Mutating an antibody Fv against a DUF6894 protein

Our target is a DUF6894 domain-containing protein from Alphaproteobacteria.

Target sequence: MARYYFHLHDYVDVPDPEGQDLPDLAAAIAHAVQQARGLAGELIKETGRVVLSHRIDIEDADGAVLHTLRLADALSIEQ

Starting Fv: VH: QITLKESGPTLVKPTQTLTLTCTFSGFSDPDEPILASWIRQPPGKALEWLASIDEDDKKFNNPSLKSRLTVTKDTSKNQVVLTMTNMDPVDTATYYCARLLFLQPSGYVMDVWGQGTLVTVSS VL: DIQMTQSPSSLSTSVGDRVTITCRASQGILDFVAWYQQKPGKAPKLLIYAASSLHSGVASRFSGSGSGTDFTFTISSLQPEDVATYFCQQYVSVYYTFGQGTKLEIK

Structure prediction before any mutation:
């Protein structure tokens, strides 16, 4: 178990001051994918726009970035 | 096609600082960001990741060498520079730079490597 | 630190044989595994990413599988030009780590 922090970087930075206890980095990535998909759905409803290069940075308790997830990575967009 | 080339000294004395430059060429898109890692390989031994710099100039150093490493980027020259302080004979290795390419599902892989440069640390 | 333990350390086999190399992660890494080929005196070359995806231009005799902690790299029919050292690498973390390598030789 470790505490992971999920910082959103889009046109505004949204820090995660509380974090979440998760078993490992793999679990943290799965959590971030769910957050990214939720955010993308809300943006589509609100504006019709999703910026695929917007990202969630997963940090440890020491503030070290462990993994960067872009919206493009959480989505599959087909023609 | 993107190619990378390492340059710098091949012989360094103990306690000196090593500075290596990785030069990128062959961009098809002049606005493509430069992302790179430095990796070393002692003769006959495993690869060891040293440091990386991403598209936002965030820097990541191997924790076992953290205070010895500095990585910087000069986008105008298409260069990434590694500085490693207090060199010791155990640091003798081939030093590679590699491009970080973002690939699905989410992460950076080292898809293009330079030829490498052997750095010998000897009195 | 995420440790990658690769096995075997060396392997000697015949042209046409199936080659299997394994890699174990010290914790779950999903499918964030890359496999590299390094021929003597050369830089590593990316063969496989995402545990099973062939990188562009890589021969179809190379394959990978696995998820979580246990990963396998396979050469379906060994060719003379496949003499090399093969490395696995985790990239689930931006603090990359490599396996110790497997030196592949032909009898």
């Amino acid at each position: 178990m470790a505490r992971y922090y999920f910082h959103l970087h889009d046109y505004v930075d949204v820090p995660d001051p509380e974090g979440q206890d998760l078993p490992d980095l793999a679990a943290a990535i799965a959590h971030a994918v769910q957050q990214a998909r939720g955010l993308a759905g809300e943006l589509i409803k609100e504006t019709g726009r999703v910026v695929l290069s917007h990202r969630i940075d997963i940090e440890d308790a020491d503030g070290a970035v462990l993994h960067t997830l872009r919206l493009a990575d959480a989505l599959s967009i087909e023609q | 096609q993107i190619t990378l080339k390492e340059s710098g000294p091949t012989l360094v004395k103990p306690t000196q600082t090593l500075t290596l430059t990785c030069t990128f060429s062959g961009f098809s898109d002049p606005d493509e960001p430069i992302l790179a890692s430095w990796i070393r390989q002692p003769p006959g031994k495993a690869l060891e990741w040293l440091a990386s710099i991403d598209e936002d100039d965030k820097k990541f150093n191997n924790p076992s060498l953290k205070s010895r490493l500095t990585v910087t980027k000069d986008t105008s020259k298409n260069q990434v520079v590694l500085t490693m302080t207090n060199m010791d004979p155990v640091d003798t290795a081939t030093y590679y730079c590699a491009r970080l390419l973002f690939l699905q599902p989410s992460g950076y892989v080292m898809d293009v490597w330079g030829q490498g440069t052997l750095v010998t640390v000897s009195s | 630190d995420i440790q990658m333990t690769q096995s075997p350390s060396s392997l000697s086999t015949s042209v046409g044989d199936r080659v299997t190399i394994t890699c174990r992660a010290s914790q779950g890494i999903l499918d964030f595994v890359a496999w590299y080929q390094q021929k003597p005196g050369k830089a590593p070359k990316l063969l496989i990413y995402a545990a099973s995806s062939l990188h562009s231009g890589v021969a179809s005799r190379f394959s990978g599988s696995g998820s979580g902690t246990d990963f396998t790299f396979t050469i379906s029919s060994l060719q003379p030009e496949d003499v090399a050292t093969y490395f696995c690498q985790q990239y689930v973390s931006v603090y990359y780590t490599f396996g110790q390598g497997t030196k592949l030789e032909i009898k």

Every structure here, and every verdict on whether binding rises, falls or holds, is computed rather than measured.

1. We begin with L:Val92Ile, in CDR-L3. (H: and L: mark the heavy and light chains, target residues have no prefix, and each chain is numbered sequentially.) The valine rests against Leu25, and its backbone hydrogen-bonds to His67. Predicted binding is enhanced by the mutation, and this variant becomes the current lead. Isoleucine keeps both contacts and also reaches Ala26 and Ile29, so its extra carbon probably fills spare room against this nonpolar stretch of helix.

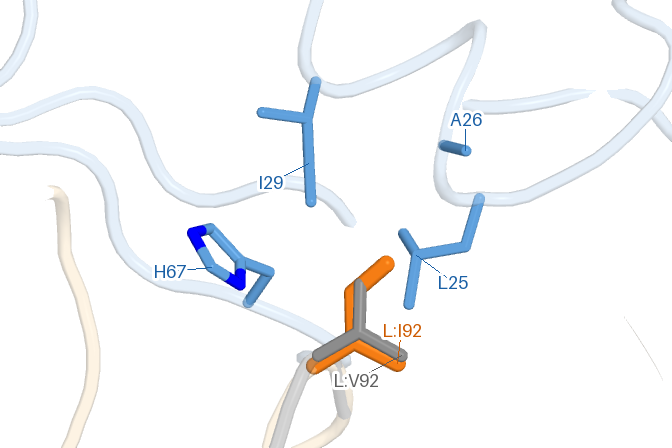
L:Val92Ile, with the old side chain in gray, the new in orange, and target residues Leu25, Ala26, Ile29 and His67 in blue. Here and below, any dashes link polar atoms that lie close in one sampled model; only those that persist from model to model count as bonds in the text.

2. L:Ile92Tyr replaces that same isoleucine, which lies against Leu25, Ala26 and Ile29. When introduced into the current lead, it severely impairs predicted binding. The complex cannot be modelled reliably, but a plausible reading is that the rigid ring is too large for the space.

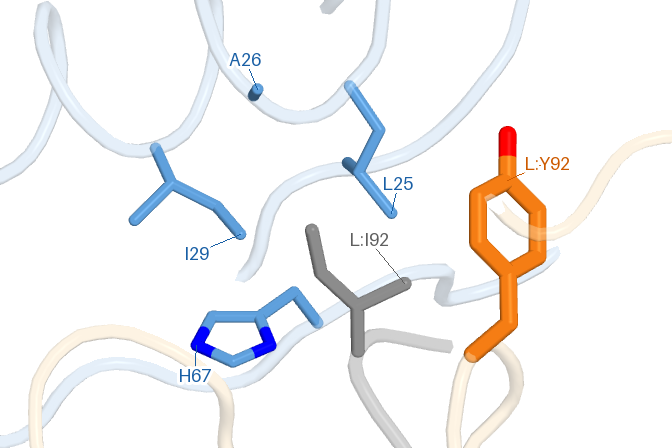
L:Ile92Tyr beside the target's Leu25, Ala26, Ile29 and His67.

3. L:Gln27Ile changes a CDR-L1 glutamine that only grazes Asp24 and Leu25. Modelling it suggests poorer binding. The new isoleucine finds no lasting contact, and L:Ile92 loses touch with Ala26, so the cost may be indirect, through a shift in nearby packing.

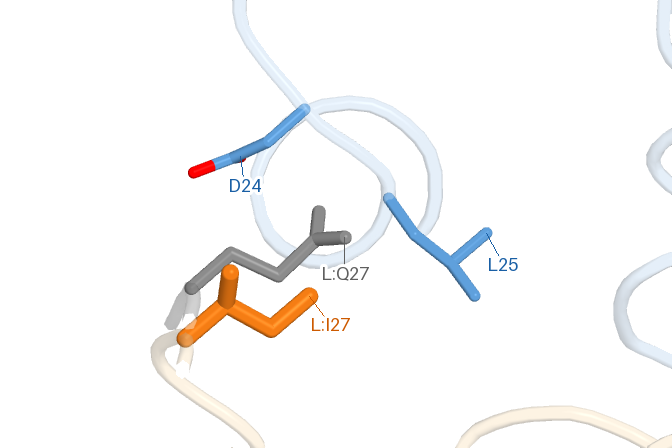
L:Gln27Ile with the target's Asp24 and Leu25.

4. H:Phe102Tyr/L:Tyr95Pro alters a CDR-H3 phenylalanine lying against Arg70 and Asp73, and a CDR-L3 tyrosine lying against Ala64 and Leu66. In this variant, predicted recognition of the target is far poorer than in the current lead. No trustworthy structure emerges. Proline might distort the loop next to L:Val94, whose backbone pairs with that of Leu66, but we cannot separate the two mutations.

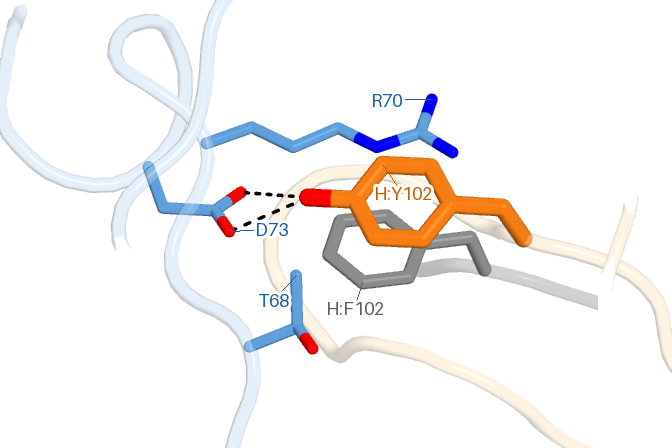
H:Phe102Tyr near target residues Thr68, Arg70 and Asp73.

5. L:Gly28Met adds a side chain in CDR-L1, where glycine just brushes Asp24 and Ala26. The bottom line is that predicted binding is essentially unaffected, and we keep the glycine. Methionine brushes the same two residues, apparently burying little of its added surface.

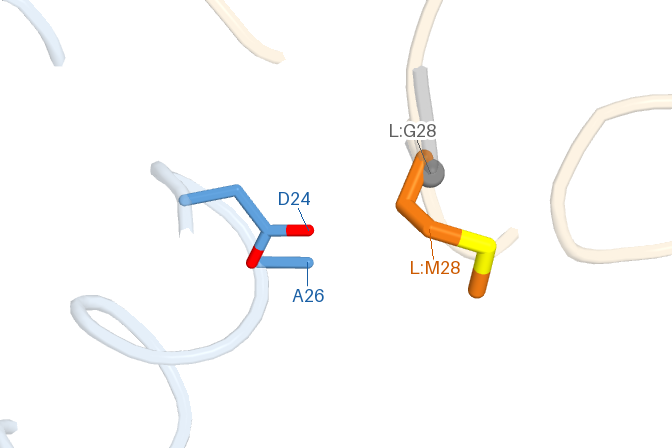
L:Gly28Met alongside the target's Asp24 and Ala26.

6. H:Asp56Glu/L:Ser93Trp lengthens a CDR-H2 aspartate that forms a salt bridge with Arg55, and enlarges a CDR-L3 serine in faint contact with Leu25 and Leu66. With this pair on the binder, computed binding is sharply down against the current lead. There is no dependable structure to inspect. Tryptophan may crowd the area around L:Ile92, though the glutamate could also contribute.

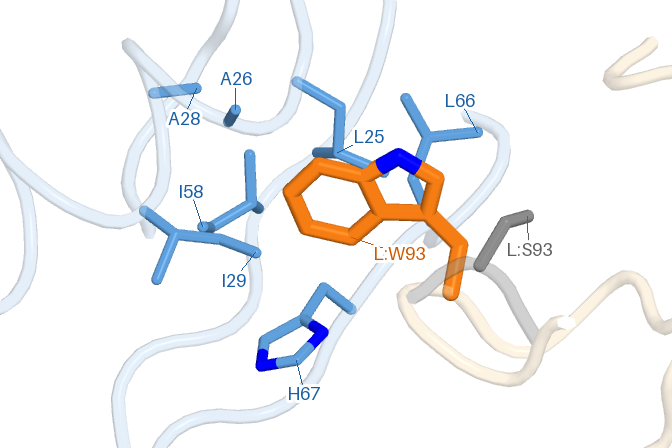
L:Ser93Trp, overlaid on the earlier design's pose, among target residues including Leu25, Ile29, Leu66 and His67.

7. Here we examine H:Phe102Ser/L:Tyr95Trp, replacing the rings that meet Arg70 and Asp73, and Ala64 and Leu66, respectively. Predicted binding is diminished. The serine hydrogen-bonds to Asp73 and H:Gln104 gains contacts nearby, but the tryptophan holds only Ala64, and L:Leu30 slips off Ile29. Lost nonpolar packing may outweigh the polar gains, although neither mutation is tested alone.

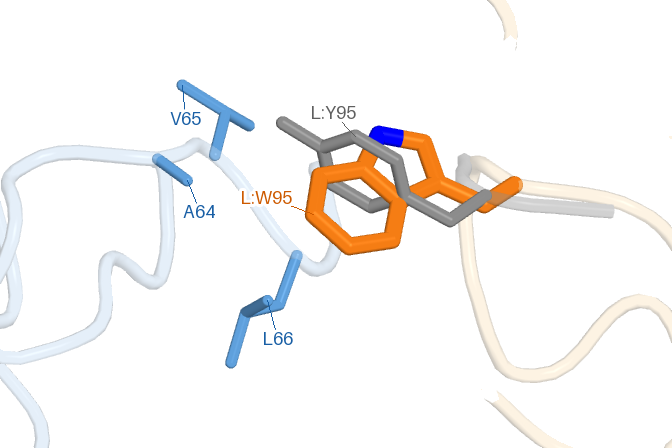
L:Tyr95Trp with the target's Ala64, Val65 and Leu66.

8. H:Ser106Glu/L:Leu30Val changes a CDR-H3 serine that hydrogen-bonds to His67 and touches Asp73, and a CDR-L1 leucine that covers Ala26 and Ile29. Introduced together, they impair predicted binding. The glutamate has no stable partner, and the valine reaches only Ala26. Repulsion from Asp73, the shorter reach of valine, or both could be responsible.

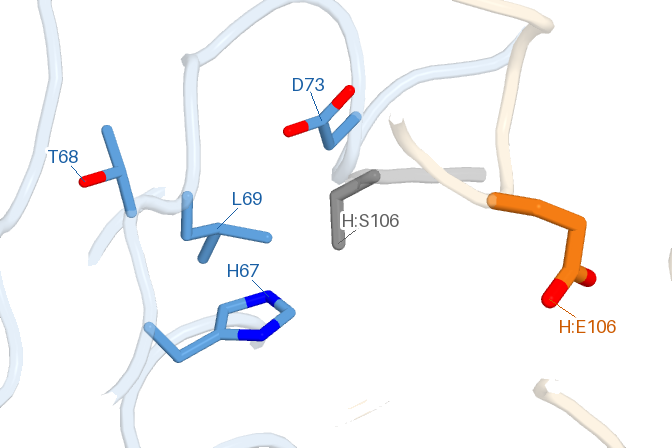
H:Ser106Glu near target residues His67, Thr68, Leu69 and Asp73.

9. H:Asp56Asn removes the charge from the aspartate paired with Arg55. The calculation suggests roughly unchanged binding, and the current lead stands. Asparagine only skims Arg55, so that salt bridge seems to be worth little here, perhaps because pairing the charges barely repays the cost of shedding their water.

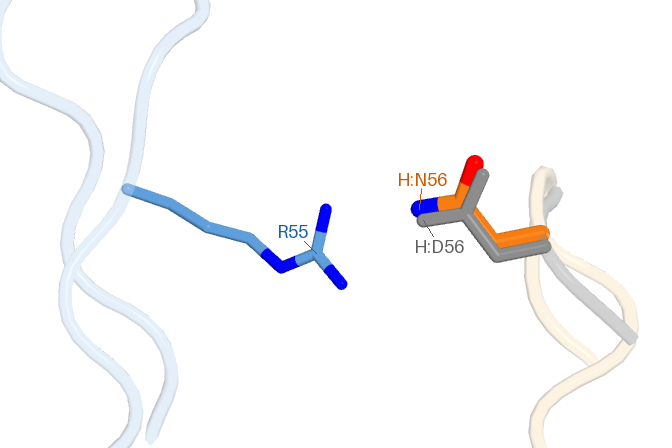
H:Asp56Asn and the target's Arg55.

10. L:Ile92Trp puts the largest side chain where isoleucine meets Leu25, Ala26 and Ile29. In this variant, modelled recognition is far poorer than in the current lead. As with tyrosine, no reliable binding arrangement is found, which supports the idea of a size limit at this position.

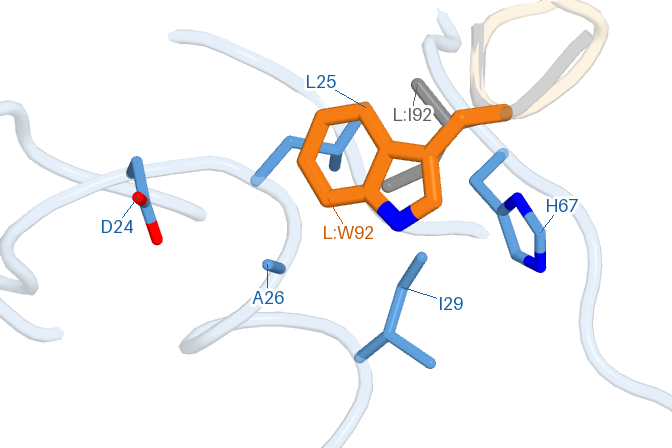
L:Ile92Trp, overlaid on the earlier design's pose, with the target's Asp24, Leu25, Ala26, Ile29 and His67.

11. H:Lys58Arg exchanges a CDR-H2 lysine that pairs with Asp57 in the starting model but only grazes Val65 in the current lead. The bottom line is improved predicted binding, and we carry this mutation forward. Arginine forms a salt bridge with Asp57 and a hydrogen bond to Thr68. Its broad guanidinium group can serve both strand residues at once, which probably outweighs sitting near the positive Arg55.

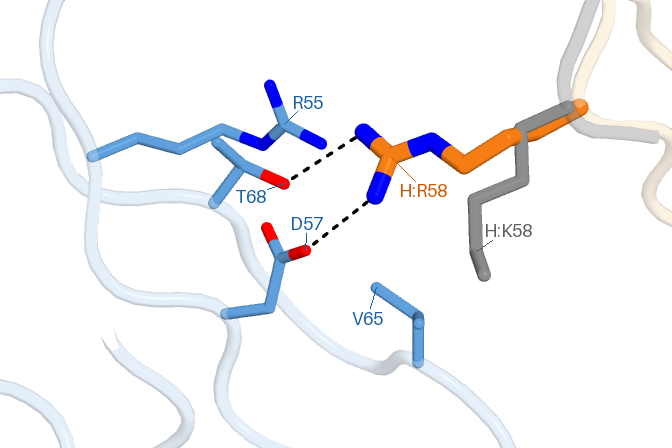
H:Lys58Arg among target residues Arg55, Asp57, Val65 and Thr68.

12. H:Phe102Gln/L:Tyr95Leu removes the phenylalanine on Arg70 and Asp73 and the tyrosine that now rests on Leu66. With these on the binder, expected binding is about flat against the current lead, so neither is adopted here. Glutamine scarcely reaches Arg70, and leucine scarcely reaches Leu66. These thinner contacts do not explain why the prediction holds steady.

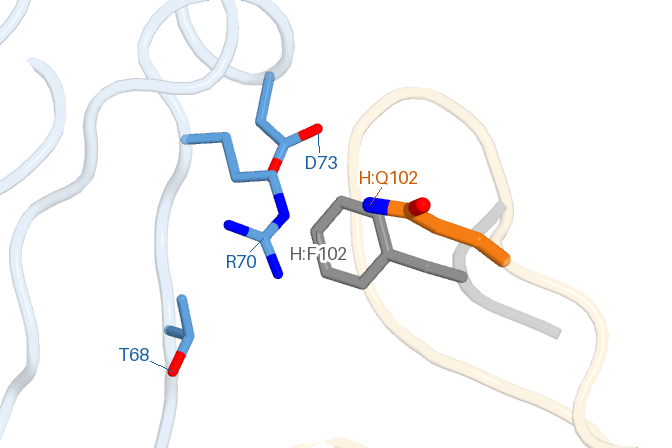
H:Phe102Gln beside the target's Thr68, Arg70 and Asp73.

13. Here we examine H:Phe102Gln/H:Ser106Gly, both in CDR-H3. Both old residues touch Asp73, while the phenylalanine also meets Arg70 and the serine hydrogen-bonds to His67. Predicted binding is greatly enhanced, making this the current lead. The glutamine and the glycine backbone each hydrogen-bond to Asp73, and H:Pro105 settles against it. Elsewhere, H:Asp56 gains a salt bridge with Arg70 and L:Tyr95 regains Ala64. Glycine's flexibility may let the loop close around Asp73, but neither mutation is tested alone, so the credit belongs to the pair.

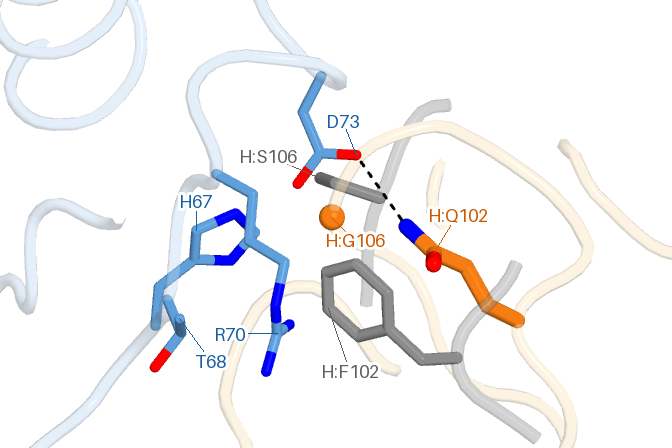
H:Phe102Gln/H:Ser106Gly with target residues His67, Thr68, Arg70 and Asp73.

14. H:Arg58Trp/H:Gly106Thr replaces the arginine that holds Asp57 and Thr68, and the glycine bonded to Asp73. When introduced, the pair badly impairs computed binding. Tryptophan lies against His9, Arg55 and Val65, while threonine touches Leu69 and hydrogen-bonds to His67 and the Thr68 backbone. These gains apparently cannot replace the Asp57 salt bridge and the hold of H:Gly106 and H:Pro105 on Asp73. Either mutation could dominate the loss.

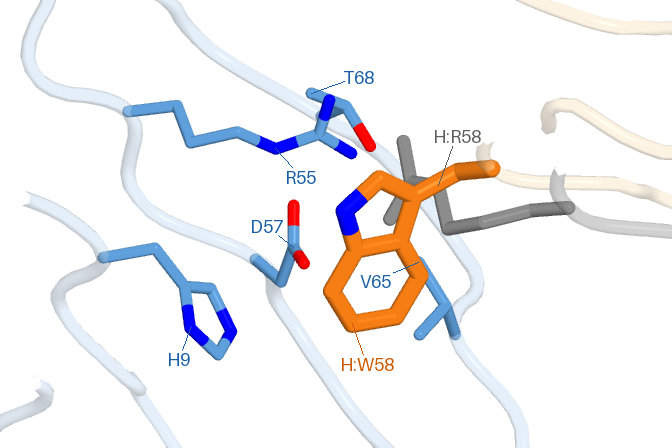
H:Arg58Trp amid the target's His9, Arg55, Asp57, Val65 and Thr68.

15. H:Tyr108Lys changes a CDR-H3 tyrosine that is only in marginal contact with Arg70 in the current lead. Modelling suggests about the same binding, and the tyrosine stays. Lysine makes no persistent contact, and the links from H:Asp56 to Arg70 and from H:Gln102 to Asp73 disappear, so neither link seems essential.

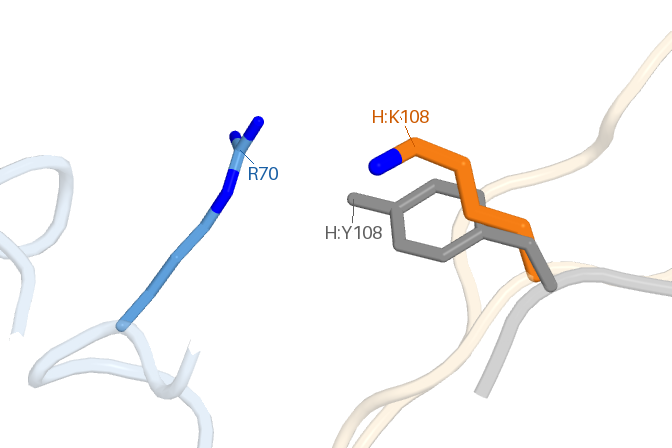
H:Tyr108Lys and the target's Arg70.

16. H:Pro105Lys/L:Phe32Asn replaces the CDR-H3 proline on Asp73 and a CDR-L1 phenylalanine on His67. In this variant, predicted recognition is poorer than in the current lead. Both new residues merely brush those partners. Arg70 trades its salt bridges with H:Glu55 and H:Asp56 for hydrogen bonds to CDR-H3, and H:Gln102 lets go of Asp73. A less rigid loop, the missing ring against His67, or both may account for the drop.

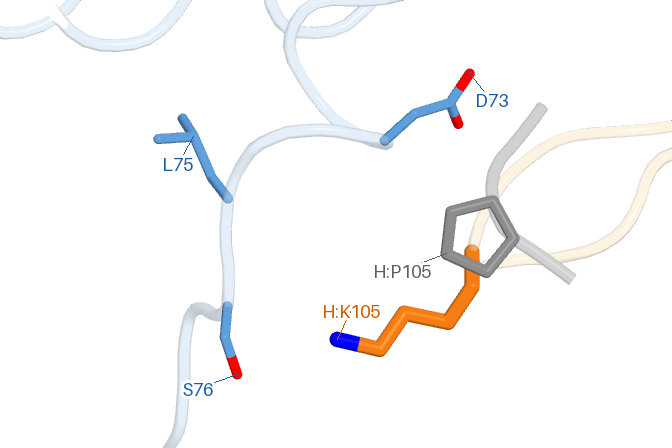
H:Pro105Lys near target residues Asp73, Leu75 and Ser76.

The best design overall is variant 13, which carries H:Lys58Arg/H:Phe102Gln/H:Ser106Gly/L:Val92Ile and is predicted to bind far better than the starting Fv.

Final sequence: VH: QITLKESGPTLVKPTQTLTLTCTFSGFSDPDEPILASWIRQPPGKALEWLASIDEDDRKFNNPSLKSRLTVTKDTSKNQVVLTMTNMDPVDTATYYCARLLQLQPGGYVMDVWGQGTLVTVSS VL: DIQMTQSPSSLSTSVGDRVTITCRASQGILDFVAWYQQKPGKAPKLLIYAASSLHSGVASRFSGSGSGTDFTFTISSLQPEDVATYFCQQYISVYYTFGQGTKLEIK

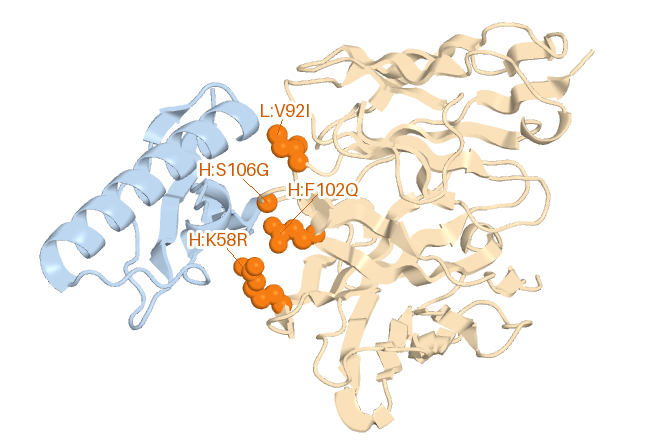
The whole final complex, with the target in pale blue, the binder in pale orange, and side chains that differ from the start as orange spheres.

So what does this target want from a binder? On the light chain, the predictions favor a medium-sized aliphatic side chain against the helix bearing Leu25, Ala26 and Ile29, with L:Ile92 the best of those tried. Around it, the best design keeps L:Leu30 on Ala26, L:Phe32 on His67, and L:Val94 and L:Tyr95 on Leu66, though none is tested singly.

On the heavy chain, they favor polar partners: H:Arg58 for Asp57 and Thr68, and H:Gln102 together with H:Gly106, beside H:Pro105, for Asp73. The acidic H:Glu55 stays paired with Arg70, while H:Asp56 and H:Tyr108, like L:Gly28, each tolerate the one mutation tried there alone.

The predictions argue against aromatic rings in place of L:Ile92 and isoleucine in place of L:Gln27. Less certainly, because these mutations come in pairs, they also disfavor tryptophan in place of L:Ser93 or H:Arg58, proline or tryptophan in place of L:Tyr95, and glutamate or threonine where H:Gly106 sits.